Antibody variants against an HPt domain-containing protein

The target is an HPt domain-containing protein from Bacteriovoracales, and the sequence used here may cover just one domain of it. The binding site is a mostly helical surface where acidic and basic side chains sit alongside a few hydrophobic ones.

The target sequence is: MESFTVEIDIDLEDIVPGFLENRRNDIVDLESFYEKREYLELERIGHKVSGSSGGYGFHQLGKIAKAIELVAQEKKDDELSKLIDDFKSYVENVQVSFVKVG

The binder is an antibody Fv, made of heavy-chain and light-chain variable domains, and it starts as: VH: EVQLVQSGAEVKKPGSSVKVSCKASGYTFRKYRISWVRQAPGQGLEWMGEILPLIDYTYYAQKFQGRVTITADESTSTAYMELSSLRSEDTAVYYCARSNGSDPYALAYWGQGTLVTVSS VL: NFMLTQPHSVSESPGKTVTISCTRSSGSYSSNKFQWYQQRPGSAPTTVIYRNDKRFSGVPDRFSGSIDSSSNSASLTISGLKTEDEADYYCQSYDRGFSPLVFGGGTKLTVL

This is the structural model for those sequences.
């Protein structure tokens, strides 16, 4: 997967790296909970990330996380696996360009 | 029985847009991805993009980014692919295909195809 | 980014066995599975094999898929070849995650 760039308000420069580090930790948890079929934990992470990603400017990540939440409720294992792959790929390949908004 | 039925053939002029429909039946529409794949005359298969209708999650091949829009209408169980700024090399048969429930990286059920001819 | 390379054509007699290869230019097949599709002239593709070696529902057991790590390739094998097997065959693979589905160029199978 190729790297890609997201433009984010420079006012968020101090907090975006921590947000992304937490998402790297979430990859580990998502993979572990998937292997254990811990659907409520997958749903919790999906809900958490979907609710926060838009505020940081990571809109596509928020969609992936929302899909994880909803698909976990339906216990659709193969689609969950693909969405977790998508989450990991996004977090591992996103690059941030801080820009002045407005 | 899973079925994907596509709209009929179209003839278009360069610079215009085409919107192909794919009506699905026999399964829960929102739960499975639908891909669009095209095949130019005498050529192979080319993946264009996909949608997971559950939350309108789309992903497009880089070649088509900015020209393709894939949508889904859950109320009619219908997916759409719109391709804009048409050129003669966009002449192809366009297929919709539903993902395999056992592997979403695989395609399982295919529509009959829609021929789009782009000529001046 | 990777490519899938298939022979342009293969031929074999009825009743015999044919193997169609698909070579991946980069990346590991252990993480990234192969699929196979059949397309008869004038028809939409149909799914034959997914995840390297799983037959899709309704596919006869004379169709089988395999992988070879030493050559980074997948193979579709058709034993007991029948005239109705004459078609184009496409392999397909991916990189896991946020990536396109990639098709090989296709192989025309002729049953003589």
């Amino acid at each position: 997967m190729e790297s890609f760039t997201v433009e984010i308000d420079i006012d968020l420069e101090d907090i975006v790296p921590g947000f992304l580090e937490n998402r790297r930790n979430d990859i580990v948890d998502l993979e572990s909970f998937y292997e254990k079929r811990e659907y409520l934990e997958l749903e919790r992470i999906g809900h958490k990330v979907s609710g926060s990603s838009g505020g940081y400017g990571f809109h596509q990540l928020g969609k992936i996380a929302k899909a994880i939440e909803l698909v976990a409720q339906e216990k659709k294992d193969d689609e969950l696996s693909k969405l977790i792959d998508d989450f990991k790929s996004y977090v591992e390949n996103v690059q941030v360009s801080f820009v002045k908004v407005g | 029985e899973v079925q994907l039925v596509q709209s009929g053939a179209e003839v278009k002029k360069p610079g215009s847009s085409v919107k192909v429909s794919c009506k699905a039946s026999g399964y829960t529409f929102r739960k499975y991805r639908i891909s669009w794949v095209r095949q130019a005359p005498g050529q192979g298969l080319e993946w264009m993009g996909e949608i997971l209708p559950l939350i309108d999650y789309t992903y497009y091949a880089q070649k088509f980014q900015g020209r393709v829009t894939i949508t889904a209408d859950e109320s009619t169980s219908t997916a759409y692919m719109e391709l804009s700024s048409l050129r003669s090399e966009d002449t192809a048969v366009y297929y919709c295909a539903r993902s395999n429930g056992s592997d979403p990286y695989a395609l399982a059920y295919w529509g009959q195809g829609t021929l789009v001819t782009v000529s001046s | 980014n990777f490519m899938l390379t298939q022979p342009h054509s293969v031929s074999e007699s009825p009743g015999k066995t044919v193997t169609i290869s698909c070579t991946r230019s980069s990346g590991s097949y252990s993480s990234n599975k192969f699929q196979w599709y059949q397309q008869r002239p004038g028809s939409a593709p149909t799914t034959v094999i997914y995840r390297n070696d799983k037959r899709f529902s309704g596919v006869p057991d004379r169709f089988s898929g395999s992988i070879d790590s030493s050559s980074n390739s997948a193979s579709l094998t058709i034993s007991g070849l029948k005239t109705e097997d004459e078609a184009d065959y496409y392999c397909q693979s991916y990189d896991r995650g946020f990536s396109p589905l990639v098709f090989g160029g296709g192989t025309k199978l002729t049953v003589l």

Residues are numbered sequentially along each chain, not by an antibody numbering scheme. Every structure and binding outcome here is computed, not measured. Each step makes one mutation in the running best and compares the result with it.

What does heavy-chain P104R do in CDR-H3? Computed binding goes down sharply. The proline rests against the target's Asp78, Glu79 and Lys82, whereas the arginine variant cannot be placed on the target with any confidence. The nearby acids might seem to invite a positive charge, but Lys82 could repel it, and the loop may depend on proline's compact, rigid ring.

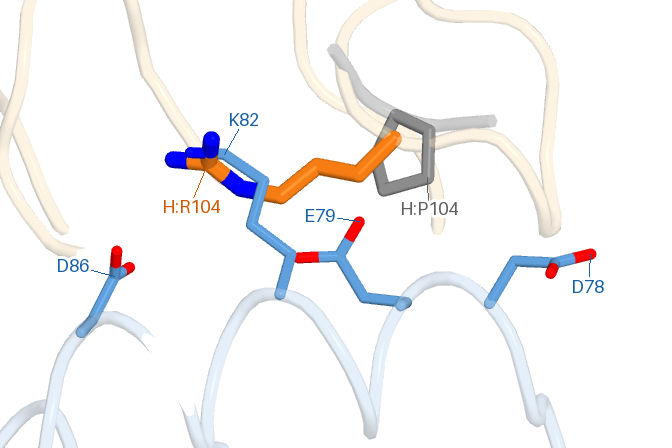
Heavy-chain P104R is laid onto the earlier pose, with the old side chain in gray, the new one in orange and the target's Asp78, Glu79, Lys82 and Asp86 in blue. These views use one predicted model apiece and draw its polar contacts as dashes; the description keeps to bonds found in a majority of the models.

How does lysine fare there, in heavy-chain P104K? It too is expected to hurt badly. Again no reliable binding arrangement emerges, so there are no new contacts to read. A long, flexible, positive side chain seems a poor substitute for the ring.

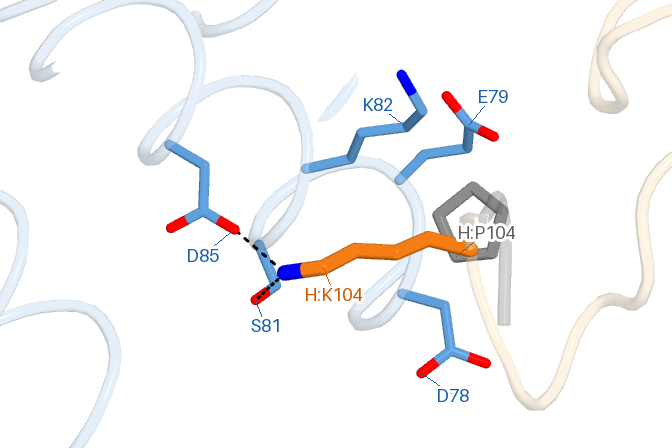
Heavy-chain P104K is shown with the target's Asp78, Glu79, Ser81, Lys82 and Asp85.

What about heavy-chain K31S, in CDR-H1? This mutation is expected to help, and it joins the running best. The lysine lies against the target's Glu74 and forms a salt bridge with it, while serine hydrogen-bonds to the target's Lys76 instead. Elsewhere, light-chain Phe98 loses a backbone hydrogen bond to the target's Ser89. An exposed salt bridge is often worth little, and a small neutral residue may be a better neighbor for Lys76 than another positive charge.

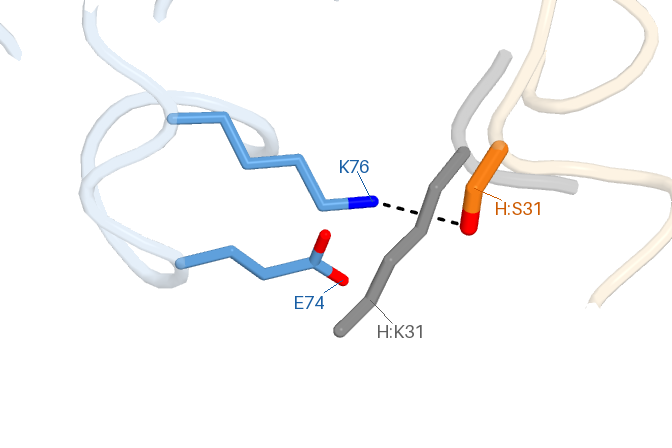
Heavy-chain K31S is shown with the target's Glu74 and Lys76.

What happens when heavy-chain Y105F removes a hydroxyl from CDR-H3? Computed binding goes down. Phenylalanine still leans on the target's Lys82 but cannot make tyrosine's hydrogen bond to Asp85. The target's Asp86 also loses its salt bridge with heavy-chain Arg33 and its packing with heavy-chain Tyr57, which suggests that the hydroxyl helps keep the surrounding interface aligned.

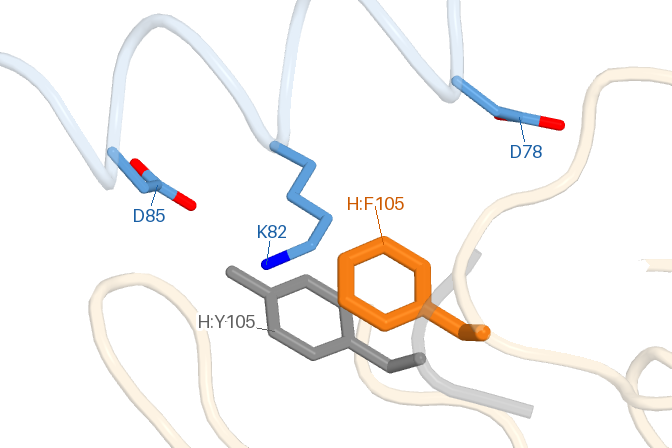
Heavy-chain Y105F appears beside the target's Asp78, Lys82 and Asp85.

How does a larger ring compare, in heavy-chain Y105W? It is also expected to hurt. Tryptophan keeps the contact with the target's Lys82 but lacks the bond to Asp85, and heavy-chain Arg33 again parts from the target's Asp86. A new salt bridge between light-chain Arg51 and the target's Asp78 apparently cannot compensate. Tyrosine stays.

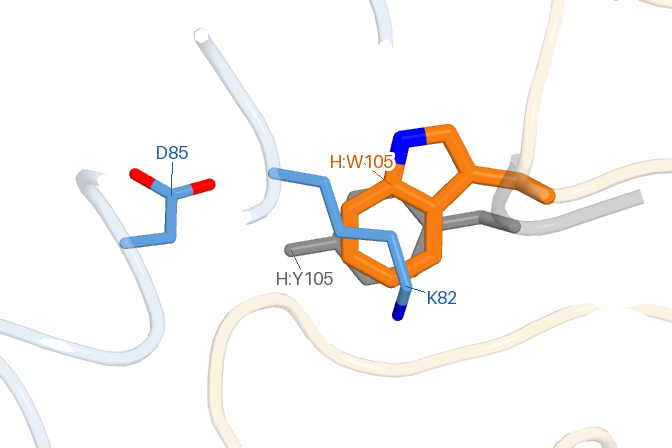
Heavy-chain Y105W appears beside the target's Lys82 and Asp85.

What does a small, neutral side chain do in heavy-chain P104N? Computed binding falls. Asparagine touches the target's Glu79 and Lys82 and adds a hydrogen bond to Glu79, but gives up proline's contact with Asp78. Heavy-chain Leu52 also gains contact with Glu79, and light-chain Asn1 bonds to the target's Glu2. Since the design loses ground despite these additions, proline's shape and stiffness probably matter more.

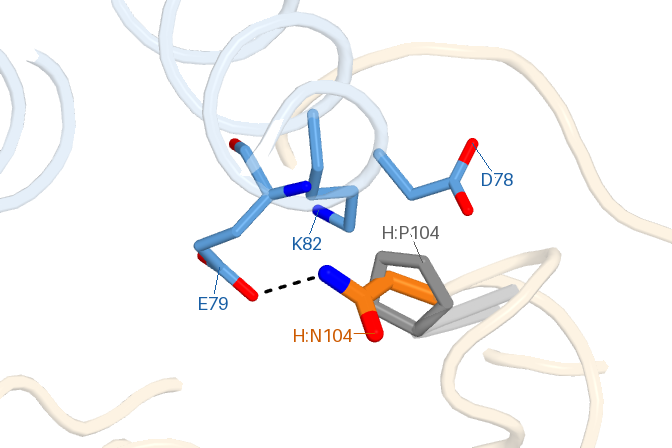
Heavy-chain P104N is drawn with the target's Asp78, Glu79 and Lys82.

What comes of heavy-chain Y57L, in CDR-H2? Computed binding goes up by a wide margin, and the mutation is carried forward. In the running best before this change, tyrosine touches the target's Gln60, Ile64, Leu83 and Asp86 and hydrogen-bonds to Asp86. Leucine keeps only Ile64. Heavy-chain Ile55 also loses contact with the target's Lys63, as does light-chain Phe98 its packing with the target's Ser89. These losses do not explain the gain. Perhaps leucine meets the hydrophobic Ile64 without forcing a bulky ring against the helices.

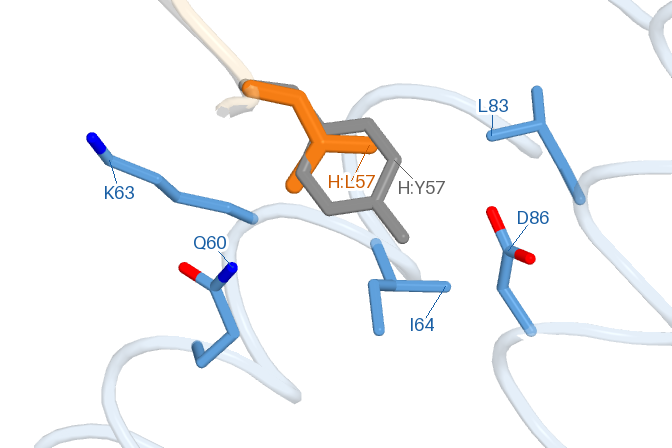
Heavy-chain Y57L is drawn with the target's Gln60, Lys63, Ile64, Leu83 and Asp86.

How does the design respond to heavy-chain R33Y, in CDR-H1? The mutation is expected to hurt severely. Arginine forms salt bridges with the target's Glu79 and Asp86 and lies along Lys82 despite their like charges. Tyrosine finds no lasting contact, and the antibody shifts on the target. Heavy-chain Ile55 leaves the target's Lys66, and light-chain Gly97 loses its backbone hydrogen bond to Lys82. The arginine looks like an anchor for the whole arrangement.

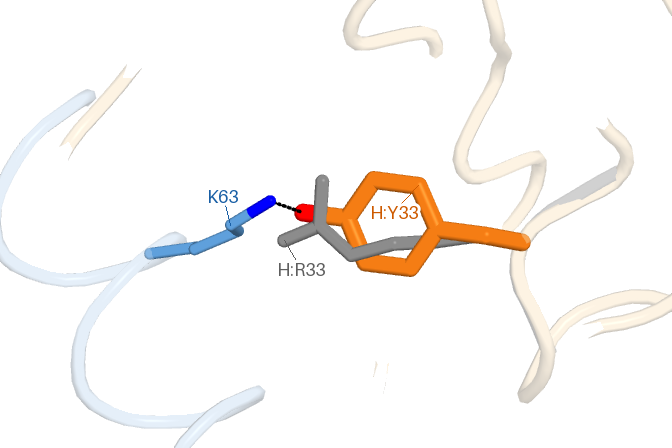
Heavy-chain R33Y is shown with the target's Lys63, with the old binder laid onto the new pose.

And histidine, in heavy-chain R33H? Computed binding drops steeply. Histidine hydrogen-bonds to the target's Glu79 and touches Lys82, but the salt bridges are gone, as is the bond from light-chain Gly97 to Lys82. Light-chain Phe98 regains packing with the target's Ser89. Shorter and mostly neutral, histidine probably lacks the reach and charge to link the acids.

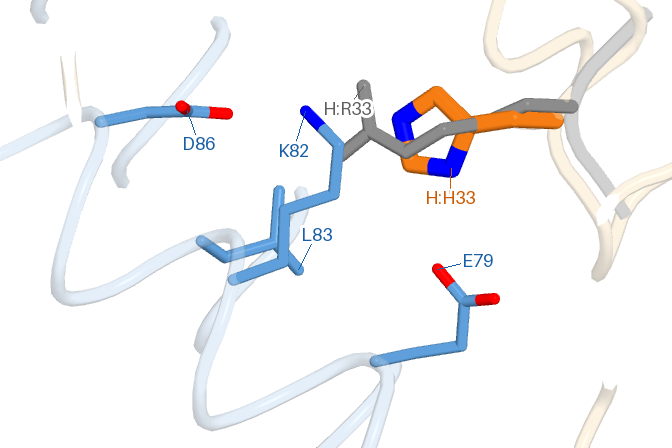
Heavy-chain R33H is shown with the target's Glu79, Lys82, Leu83 and Asp86.

What is the effect of trimming a carbon from CDR-H2 with heavy-chain I55V? It is expected to help, and this variant becomes the running best. Isoleucine touches only the target's Lys66, while valine sits against Lys63, Lys66 and Ala67. Heavy-chain Pro104 also picks up contact with the target's Glu79. The smaller branched side chain may let the loop settle closer to the helix.

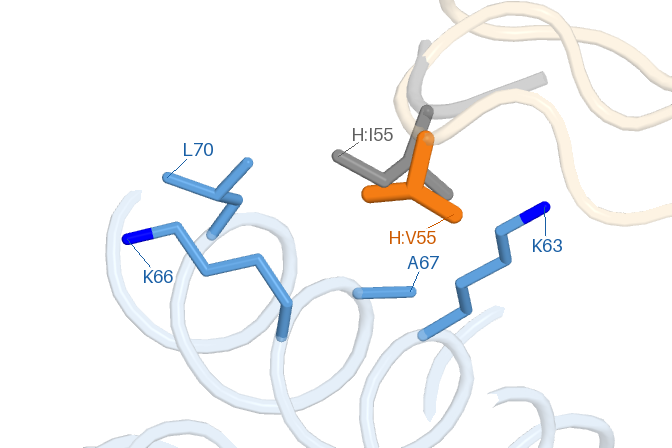
Heavy-chain I55V appears beside the target's Lys63, Lys66, Ala67 and Leu70.

What does light-chain R96H do in CDR-L3? Computed binding stays about level, so arginine is kept. Either residue rests on the target's Asp85, with histidine offering a hydrogen bond in place of the salt bridge. A full positive charge seems optional here.

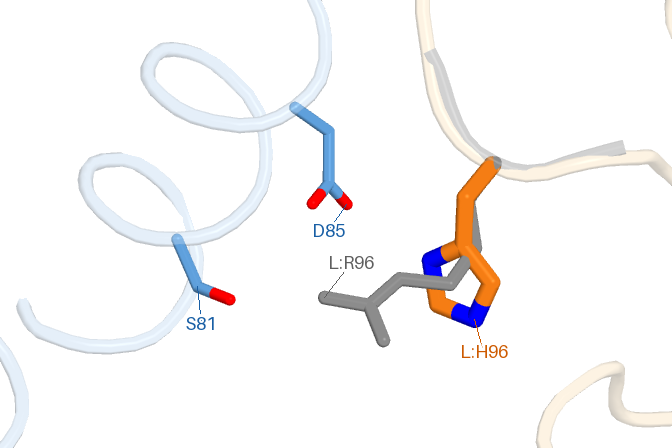
Light-chain R96H appears beside the target's Ser81 and Asp85.

How does glutamine fare in heavy-chain R33Q? It is expected to hurt greatly. Where arginine bridges the target's Glu79 and Asp86, this variant yields no trustworthy model of the complex. Glutamine is polar and fairly long, so hydrogen-bonding ability alone appears insufficient.

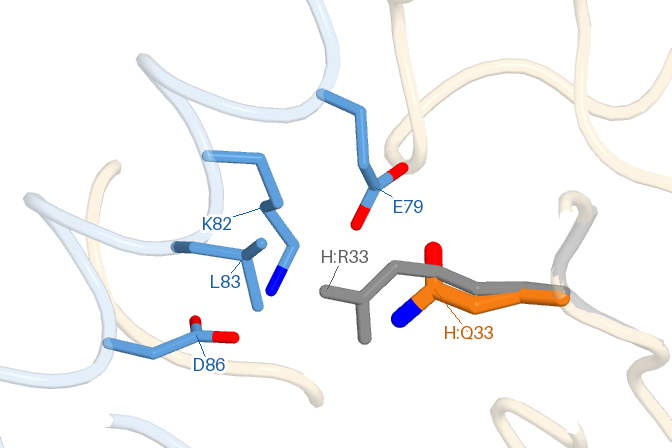
Heavy-chain R33Q is laid onto the earlier pose, with the target's Glu79, Lys82, Leu83 and Asp86.

What happens when heavy-chain L54G removes a side chain from CDR-H2? Computed binding goes down. Leucine covers the target's Leu70, while glycine makes no stable contact. Heavy-chain Val55 slips off the target's Lys63, and hydrogen bonds vanish between heavy-chain Tyr105 and the target's Asp85 and between light-chain Gly97 and the target's Lys82. In exchange, heavy-chain Asp56 forms a salt bridge with Lys63, and light-chain Arg96 bonds to the target's Ser81. Lost hydrophobic packing and a looser loop probably outweigh those gains.

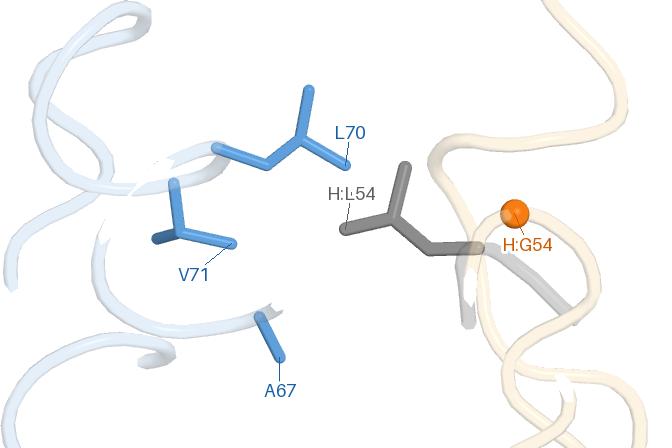
Heavy-chain L54G is drawn with the target's Ala67, Leu70 and Val71.

What about exchanging one positive residue for another in light-chain R96K? Little change is expected, and the running best stands. Lysine stays against the target's Asp85 without forming arginine's salt bridge. As with histidine, this suggests that the bridge contributes little.

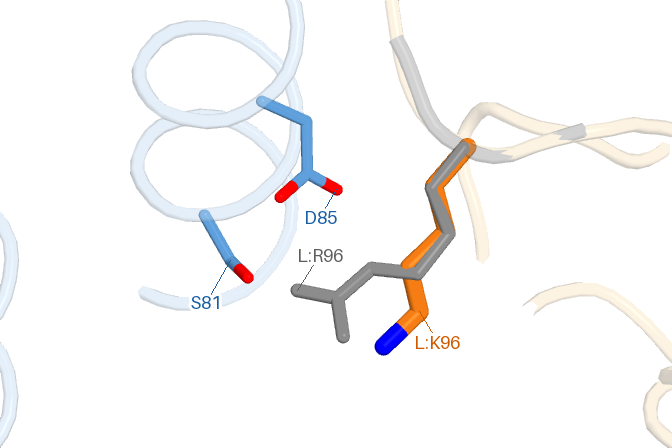
Light-chain R96K is drawn with the target's Ser81 and Asp85.

How does heavy-chain N100L, in CDR-H3, affect the design? Computed binding is essentially unchanged, and the mutation is left behind. Neither asparagine nor leucine is in consistent contact with the target, so the added hydrophobic surface presumably has nothing there to meet.

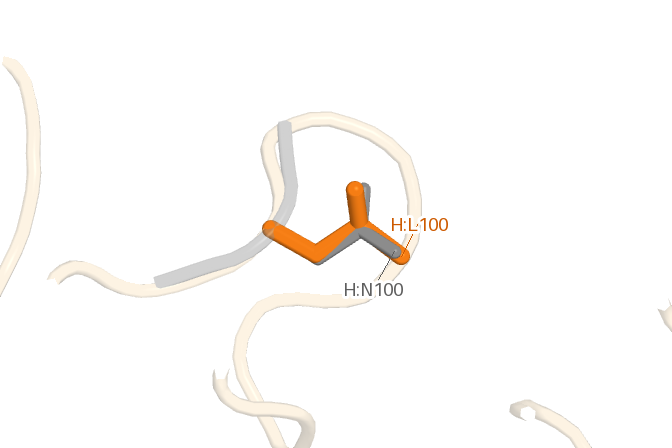
Heavy-chain N100L is shown, with no target residue close enough to draw.

What does heavy-chain P104R do now that the running best has changed? It is again expected to hurt badly. This time the arginine can be placed, and it touches the target's Lys82 while missing proline's contacts with Asp78 and Glu79. Light-chain Gly97 and Phe98 lose their backbone hydrogen bonds to the target's Lys82 and Ser89, respectively. The positive side chain ends up beside a like charge instead of pairing with an acid, which may explain part of the cost.

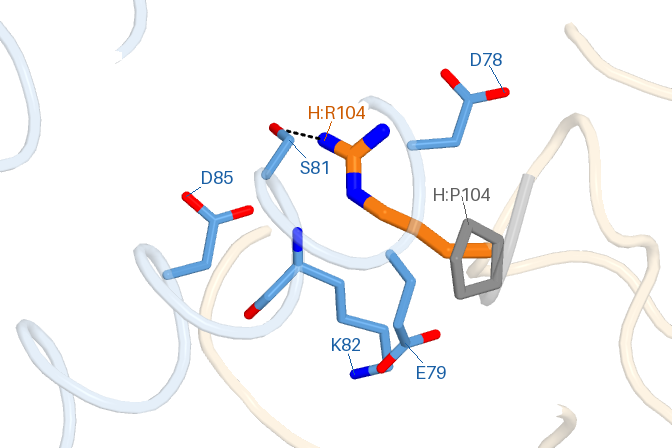
Heavy-chain P104R is shown with the target's Asp78, Glu79, Ser81, Lys82 and Asp85.

What about arginine elsewhere in CDR-H3, with heavy-chain S102R? Computed binding holds roughly steady, so serine remains. Both side chains only graze the target's Asp78. Merely being near an acid does not seem enough to produce a useful charge pair.

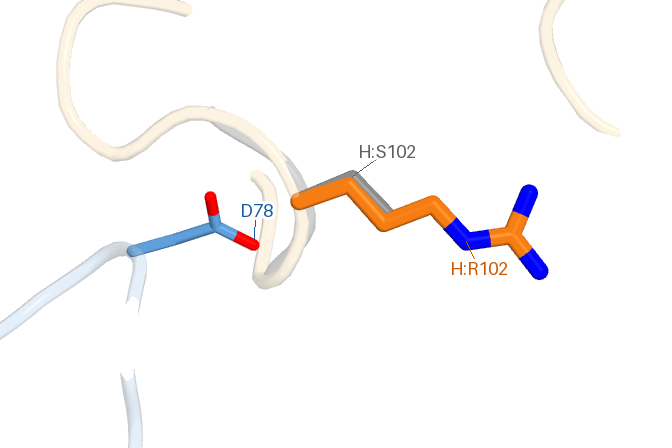
Heavy-chain S102R appears beside the target's Asp78.

How does a hydrophobic residue fare in heavy-chain R33L? Computed binding goes far down. Leucine cannot reproduce arginine's salt bridges to the target's Glu79 and Asp86, and the antibody's position on the target becomes uncertain. Like the other replacements here, it points to a need for a long, positive side chain.

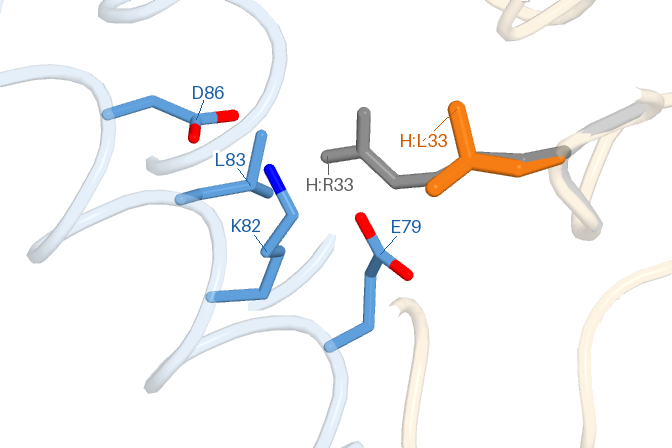
Heavy-chain R33L is laid onto the earlier pose, with the target's Glu79, Lys82, Leu83 and Asp86.

The best design of the series carries heavy-chain K31S, I55V and Y57L. Its predicted binding is far better than that of the start, and its interface is modelled with confidence.

Its sequence is: VH: EVQLVQSGAEVKKPGSSVKVSCKASGYTFRSYRISWVRQAPGQGLEWMGEILPLVDLTYYAQKFQGRVTITADESTSTAYMELSSLRSEDTAVYYCARSNGSDPYALAYWGQGTLVTVSS VL: NFMLTQPHSVSESPGKTVTISCTRSSGSYSSNKFQWYQQRPGSAPTTVIYRNDKRFSGVPDRFSGSIDSSSNSASLTISGLKTEDEADYYCQSYDRGFSPLVFGGGTKLTVL

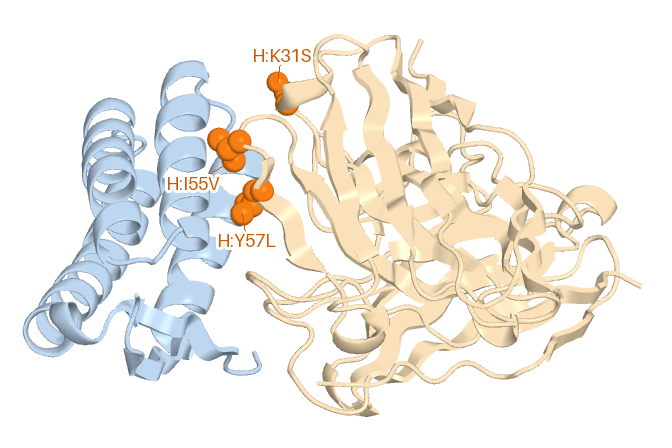
The whole final complex is shown with the target in pale blue, the binder in pale orange and the heavy-chain K31S, I55V and Y57L side chains as orange spheres.

So what does this target want from a binder? On its charged patch, the predictions favor heavy-chain Arg33 spanning the target's Glu79 and Asp86, heavy-chain Pro104 fitted against the target's Asp78, Glu79 and Lys82, and heavy-chain Tyr105 with its hydroxyl on the target's Asp85. Along the target's stretch from Lys63 to Leu70, they favor modestly sized aliphatic side chains: heavy-chain Leu54, Val55 and Leu57. Near the target's Lys76, the small, polar heavy-chain Ser31 is preferred to lysine. Backbone hydrogen bonds complete the modelled interface, joining heavy-chain Asp56 and Thr58 to the target's Lys63 and Gln60, and light-chain Gly97 and Phe98 to the target's Lys82, Asp86 and Ser89.

Light-chain position 96 and heavy-chain positions 100 and 102 tolerate the mutations tried. The predictions weigh most heavily against replacing heavy-chain Arg33 or putting a long positive side chain at heavy-chain position 104. Elsewhere in that chain, they disfavor other aromatic rings at 105, glycine at 54, and the bulkier isoleucine and tyrosine at 55 and 57.